# Reading an antibody interface on a heavy metal transport protein

The binder covers one face of a helix, the loop that follows it and the edge of a neighbouring strand. This surface belongs to a heavy metal transport/detoxification protein from Propionibacteriaceae, and the sequence may be just one domain of it.

Target sequence: MKSKYVVTGMTCGHCVNHVTEEVSALPGVRKVKVKLDDGSMAITSAEPIDFDAIKAAVTEAGEDYQVQPA

Starting antibody Fv: VH: QVQLQESGPGLVKPSETLSLTCTVSGGSLTSEHLHWGWIRQPPGKGLEWIGSIDPSGSTNYNPSLKSRVTISVDTSKNQFSLKMNSMTAADTAVYYCARIVNPPDYYDPGRILAYFSYWGQGTLVTVSS VL: QSALTQPPSVSGAPGQRVAISCTGSSAEFGTDNYVHWYQQLPRTAPKLLIYGGSNRRSGVPDRFSGSQSGTSASLVITGLQPEDEADYFCQSYPKSSGITVFGTGTKVTVL

HC and LC mark the binder's heavy and light chains, numbered sequentially along each chain. All structures and outcomes here are computed predictions about the interface, not measurements. Each variant is built on the current lead and compared with it, beginning with the starting design.

## The helix face and the loop beyond it

Q: HC Glu32 pairs its backbone with target Arg30 and rests against Lys31. HC His33 touches target Thr20, Lys31 and Val32, hydrogen bonding to the Val32 backbone, while HC Tyr115 lies against target Glu21 and bonds to it. What does HC Glu32Trp/His33Asn/Tyr115Val do?

A: The modelled interaction gets weaker, so the starting design stays. The variant cannot be placed reliably on the target. Disturbing the strand and helix contacts together may be too much, but no single mutation can be blamed.

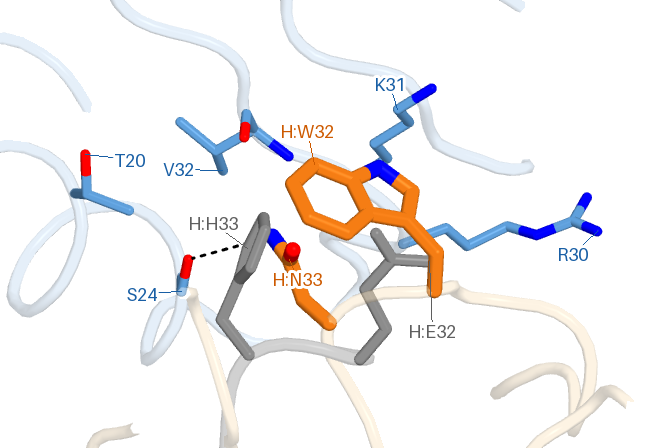
HC Glu32Trp and His33Asn near target Thr20, Ser24 and Arg30 to Val32, with old side chains gray, new ones orange and target residues blue. These views use one predicted model apiece and draw its polar contacts as dashes; only those that persist from model to model count as bonds in the text.

Q: HC Pro103, in CDR-H3, has no lasting contact with the target. How does Pro103Met fare?

A: It comes out ahead in the prediction and becomes the current lead. Methionine lies against target Asn17, Thr20 and Glu21, although HC Asp105 loses its hydrogen bond to Asn17. The long, flexible side chain probably covers helix surface that proline cannot reach.

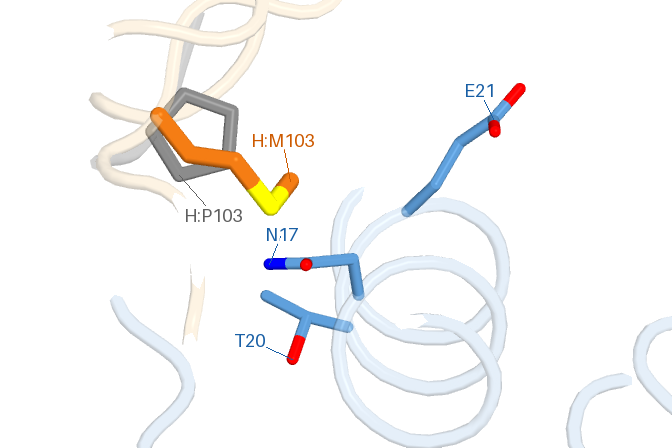
HC Pro103Met with target Asn17, Thr20 and Glu21.

Q: HC Ser28, in CDR-H1, rests on target Pro27 and hydrogen bonds to the Gly28 backbone. What follows from Ser28Asp?

A: The mutation is predicted to stabilize the complex and joins Met103 in the current lead. Aspartate makes the same contacts, and HC Ser31 loses a hydrogen bond to target Ser24, so the contacts do not explain the gain.

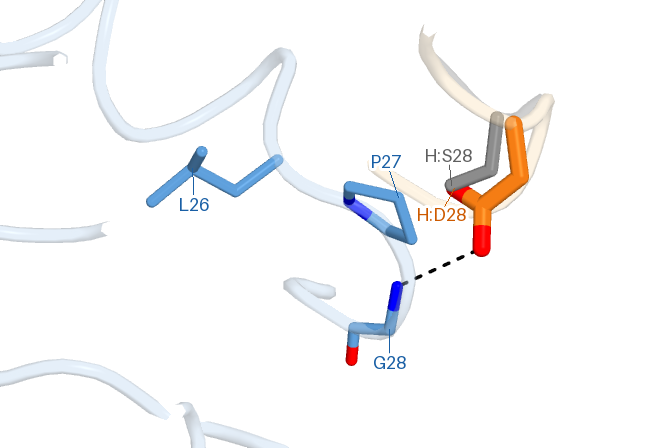
HC Ser28Asp with target Leu26, Pro27 and Gly28.

Q: HC Val101, in CDR-H3, sits against target Glu21. What is the effect of Val101His?

A: This variant is expected to be a weaker binder, and valine stays. Histidine still meets Glu21, and LC Tyr51 gains a hydrogen bond to target His18. However, HC Thr30 and Ser31 lose their bonds to the target Val29 backbone, and Ser31 trades close contact with Ser24 for a bond to its backbone. The larger ring may shift how the antibody sits.

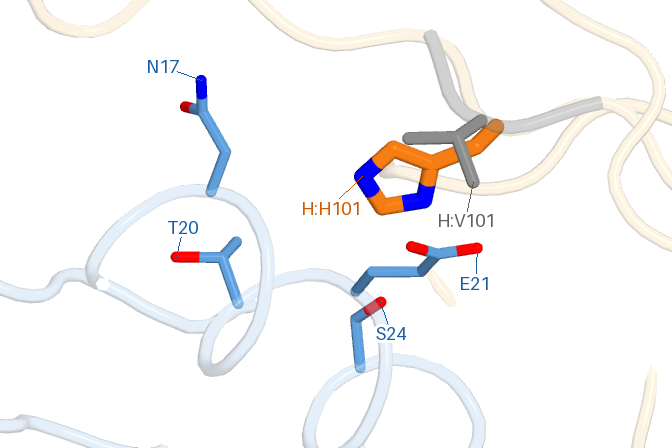
HC Val101His with target Asn17, Thr20, Glu21 and Ser24.

## CDR-H1 and the rim of CDR-H3

Q: HC Asp28 meets target Pro27 and Gly28. HC His33 now touches target Thr20, Ser24, Lys31 and Val32, and HC Asp108 has no stable contact. What about HC Asp28Ser/His33Phe/Asp108Asn?

A: The modelled interaction is about unchanged, and the current lead stands. Ser28 only grazes the target loop, Phe33 keeps just Thr20, and Asn108 stays clear. HC Thr30 and Ser31 let go of target Val29, while Ser31 bonds to the Ser24 backbone and HC Asp105 to Asn17. Gains and losses may cancel.

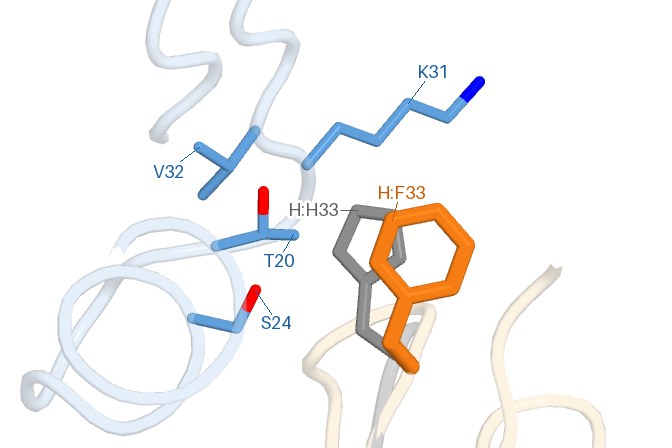
HC His33Phe with target Thr20, Ser24, Lys31 and Val32.

Q: HC Ser31 nestles against target Ser24 and forms a backbone-to-backbone hydrogen bond with Val29. What happens with Ser31Phe?

A: It falls far behind in the prediction and is dropped. No dependable binding arrangement emerges. Serine sits close to the target's main chain, where an aromatic ring probably has no room.

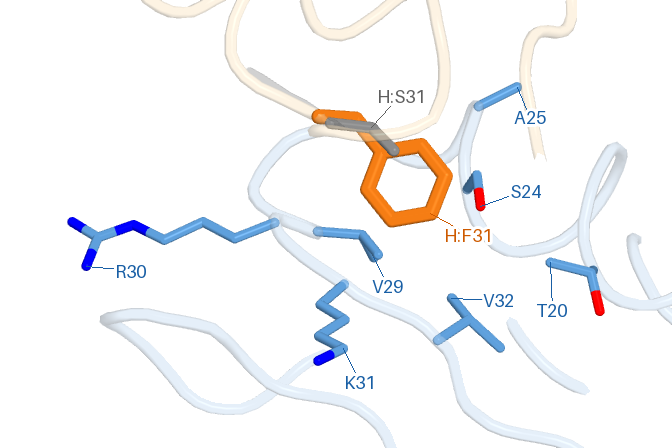
HC Ser31Phe, laid onto the earlier design's pose, with target Thr20, Ser24, Ala25 and Val29 to Val32.

Q: In the current lead, HC Asp105 only brushes target His14 and Asn17. What does Asp105Asn change?

A: Predicted binding stays about level, so aspartate remains. Asparagine just skims Asn17. Removing the charge seems to matter little at this peripheral position.

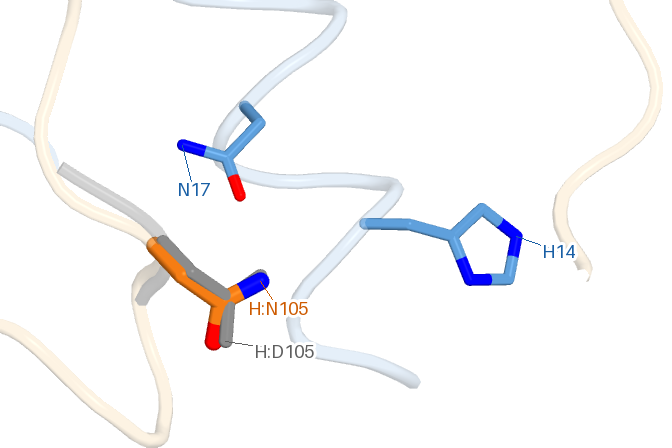
HC Asp105Asn with target His14 and Asn17.

Q: HC His33 touches target Thr20, Ser24, Lys31 and Val32, with a hydrogen bond to the Val32 backbone. How does His33Phe do alone?

A: It comes out about even in the prediction and is not adopted. Phenylalanine cannot make that hydrogen bond and contacts only Thr20. HC Thr30 releases target Val29, and HC Ser31 swaps its earlier contacts for hydrogen bonds to the Ser24 and Val29 backbones. HC Asp105 bonds to Asn17. These new bonds may offset the losses.

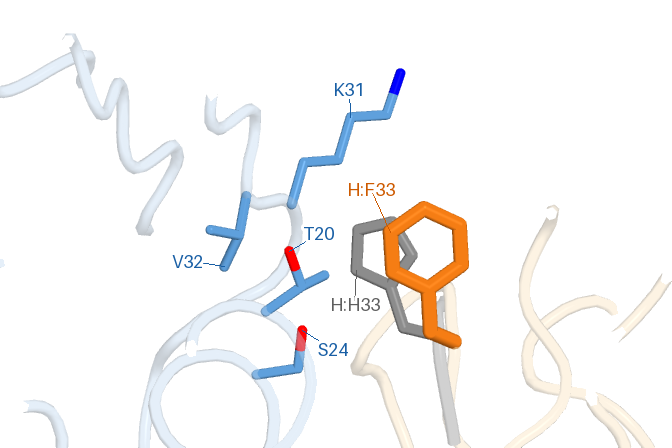
HC His33Phe with target Thr20, Ser24, Lys31 and Val32.

Q: HC Ser31 lies against target Ser24 and pairs with the Val29 backbone. What does Ser31Asp bring?

A: It is predicted to destabilize the complex severely, so serine stays. The variant's position on the target is uncertain. Aspartate is much smaller than phenylalanine but may still be too large, and a negative charge near backbone carbonyls could add to the cost.

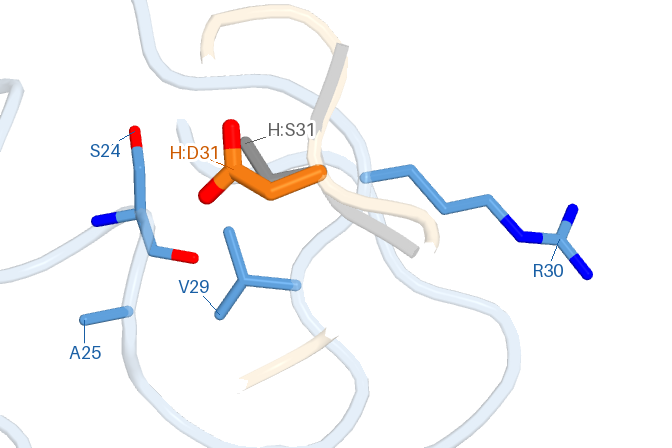
HC Ser31Asp, laid onto the earlier design's pose, with target Ser24, Ala25, Val29 and Arg30.

Q: HC Thr30 hydrogen bonds to the backbone of target Val29. How does Thr30Pro compare?

A: The modelled interaction gets weaker, and threonine is kept. No trustworthy placement is found. Other variants lose this bond at little overall cost, so the likelier cause is proline's rigid ring bending CDR-H1 out of shape.

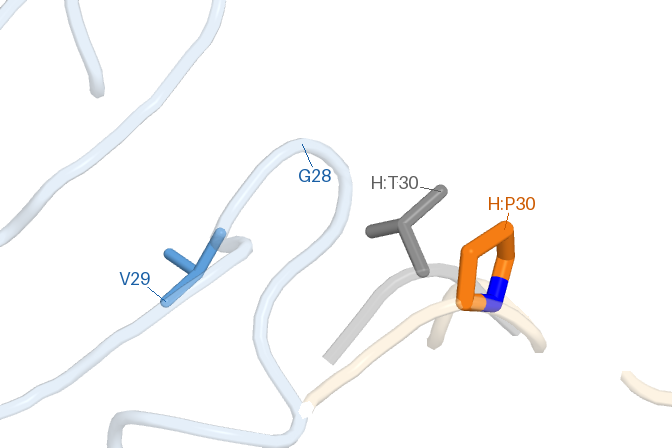
HC Thr30Pro with target Gly28 and Val29.

## CDR-H3 along the helix

Q: HC Tyr115 leans on target Glu21 and hydrogen bonds to it. What results from Tyr115Asn?

A: The prediction is essentially unchanged, and tyrosine stays. Asparagine has no persistent target contact, but HC Ser117 now bonds to Glu21, and HC Arg99 presses against Glu21 and gains a salt bridge to target Glu22. These neighbours appear to compensate.

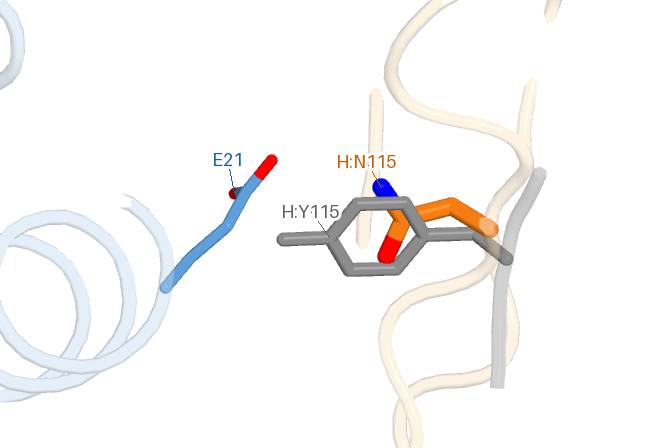
HC Tyr115Asn with target Glu21.

Q: HC Tyr106 fits against target Gly13, Val16 and Leu36. It hydrogen bonds to the Leu36 backbone, and its own backbone bonds to Asn17. What does Tyr106Arg do?

A: The variant is expected to be a much weaker binder and is set aside. It has no credible position on the target. A flat ring suits this largely nonpolar patch, which a flexible, charged arginine probably cannot fill as well.

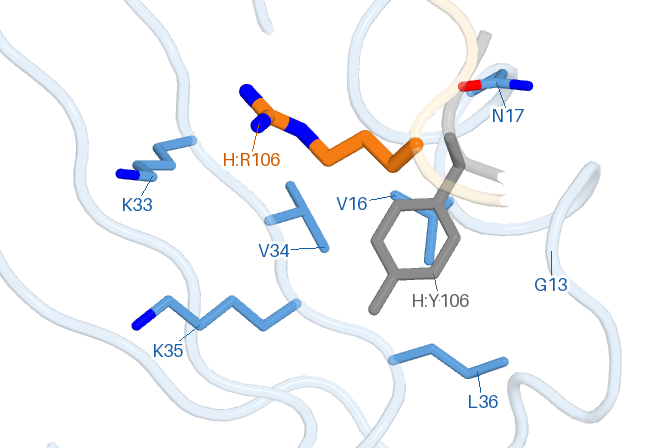
HC Tyr106Arg with target Gly13, Val16, Asn17 and Lys33 to Leu36.

Q: HC Asp105 lightly touches target His14 and Asn17. What happens when Asp105Gly removes its side chain?

A: The modelled interaction holds about steady, and the current lead is retained. Glycine makes only glancing contact with Asn17. As with asparagine, this suggests the side chain contributes little here.

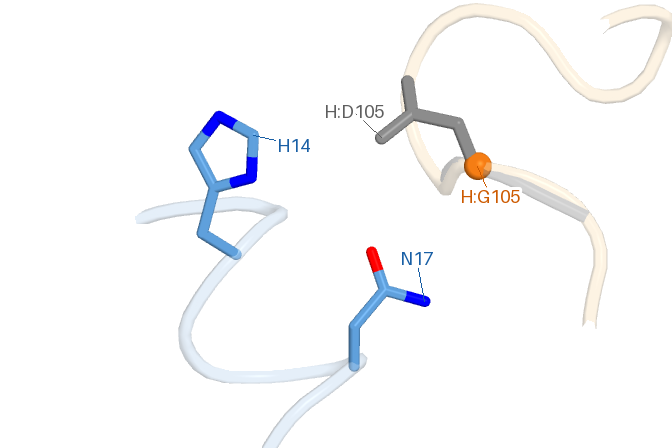
HC Asp105Gly with target His14 and Asn17.

## CDR-H1 and the start of the helix

Q: HC Ser31 contacts target Ser24 and the Val29 backbone. How does the uncharged, polar Ser31Asn fare?

A: It lands far behind in the prediction and is discarded, with no reliable binding arrangement. Aromatic, acidic and neutral polar replacements all do poorly, so charge alone cannot be the cause. All are larger than serine, which points to a lack of space.

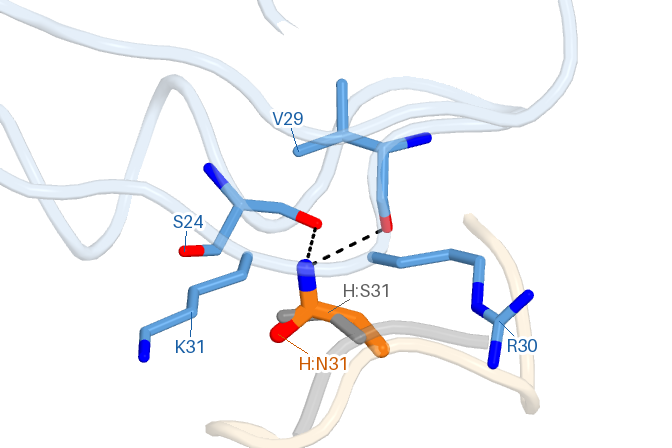
HC Ser31Asn with target Ser24, Val29, Arg30 and Lys31.

Q: HC Thr30 bonds to the target Val29 backbone, HC Leu34 rests on target Ala25, and HC Asp105 skims target His14 and Asn17. What comes of HC Thr30Tyr/Leu34Ile/Asp105Ser?

A: Predicted binding is much the same, and none is carried forward. Tyr30 grazes Val29 and Arg30, Ile34 moves onto Ser24, and Ser105 hydrogen bonds to His14, which HC Tyr107 and Leu113 now also touch. HC Ser31 trades its Val29 bond for one to the Ser24 backbone, and HC His33 leaves Thr20 and Ser24. Gains around His14 may balance losses in CDR-H1.

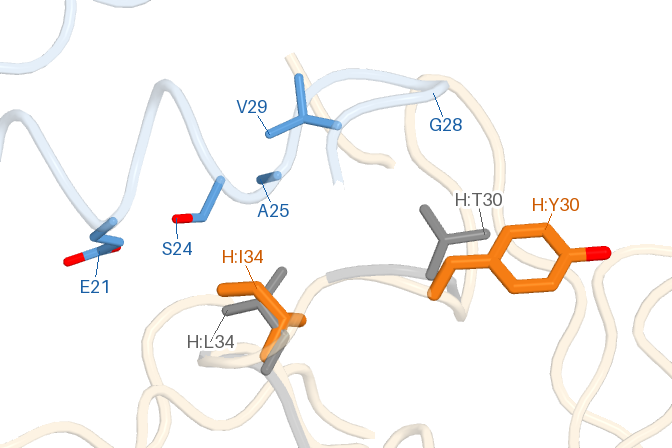
HC Leu34Ile and Thr30Tyr with target Glu21, Ser24, Ala25, Gly28 and Val29.

Q: HC His33 spans target Thr20, Ser24, Lys31 and Val32. HC Tyr107 lies on target Gly13 and bonds to its backbone, and LC Asn55, in CDR-L2, touches and hydrogen bonds to target His14. What is the effect of HC His33Phe/HC Tyr107Asp/LC Asn55His?

A: The modelled interaction gets much stronger, and this variant becomes the current lead. Phe33 contacts Thr20, Asp107 only brushes Gly13 and His14, and His55 rests against His14. HC Thr30, Ser31 and Asp105 rearrange as they do with His33Phe alone.

Since that mutation alone makes little difference, the gain probably involves one or both of the others. Ring contact with His14 could help, as could a negative charge near the helix's partly positive N-terminal end. The contacts do not settle this, and neither mutation is tested separately.

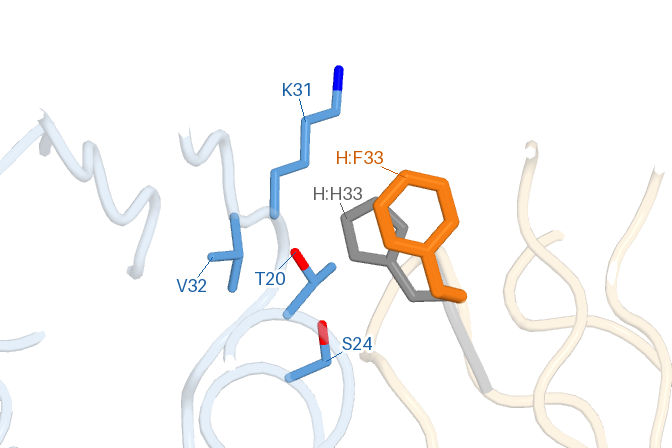
HC His33Phe with target Thr20, Ser24, Lys31 and Val32.

## What this target wants from a binder

The best design carries HC Ser28Asp/His33Phe/Pro103Met/Tyr107Asp and LC Asn55His. It comes out far ahead of the start in the prediction, with a confidently modelled interface.

Final sequences: VH: QVQLQESGPGLVKPSETLSLTCTVSGGDLTSEFLHWGWIRQPPGKGLEWIGSIDPSGSTNYNPSLKSRVTISVDTSKNQFSLKMNSMTAADTAVYYCARIVNMPDYDDPGRILAYFSYWGQGTLVTVSS VL: QSALTQPPSVSGAPGQRVAISCTGSSAEFGTDNYVHWYQQLPRTAPKLLIYGGSHRRSGVPDRFSGSQSGTSASLVITGLQPEDEADYFCQSYPKSSGITVFGTGTKVTVL

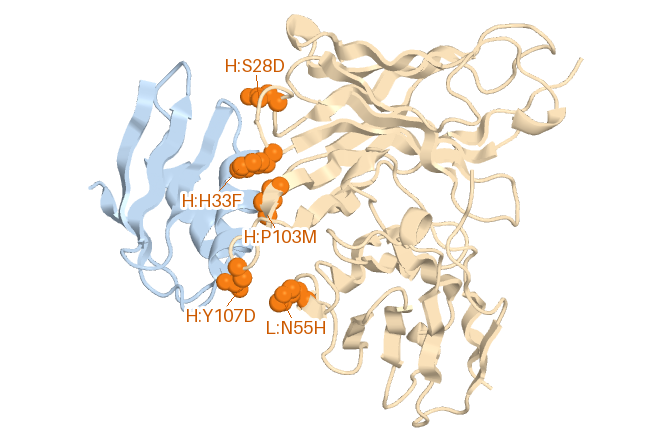
The whole final complex, with the target pale blue, the binder pale orange and side chains that differ from the start as orange spheres.

Along the helix, the predictions favor nonpolar side chains that fit: an aromatic HC Tyr106 against target Gly13, Val16 and Leu36, a long HC Met103 over Asn17 and Thr20, and a compact HC Val101 at Glu21. That glutamate also forms salt bridges with HC Arg99 and LC Arg57, though neither is varied. Target His14 meets the rings of LC Tyr51 and His55, and His55 is favored as part of a set with HC Phe33 and Asp107.

At the target's loop and strand, they favor backbone hydrogen bonds from CDR-H1, with aspartate at HC position 28, a small serine at 31, and Glu32 alongside target Arg30 and Lys31. HC positions 33, 105 and 115 accept some substitution.

The predictions argue against enlarging HC Ser31, and against proline at HC position 30, histidine at 101, arginine at 106 and the combination HC Glu32Trp/His33Asn/Tyr115Val.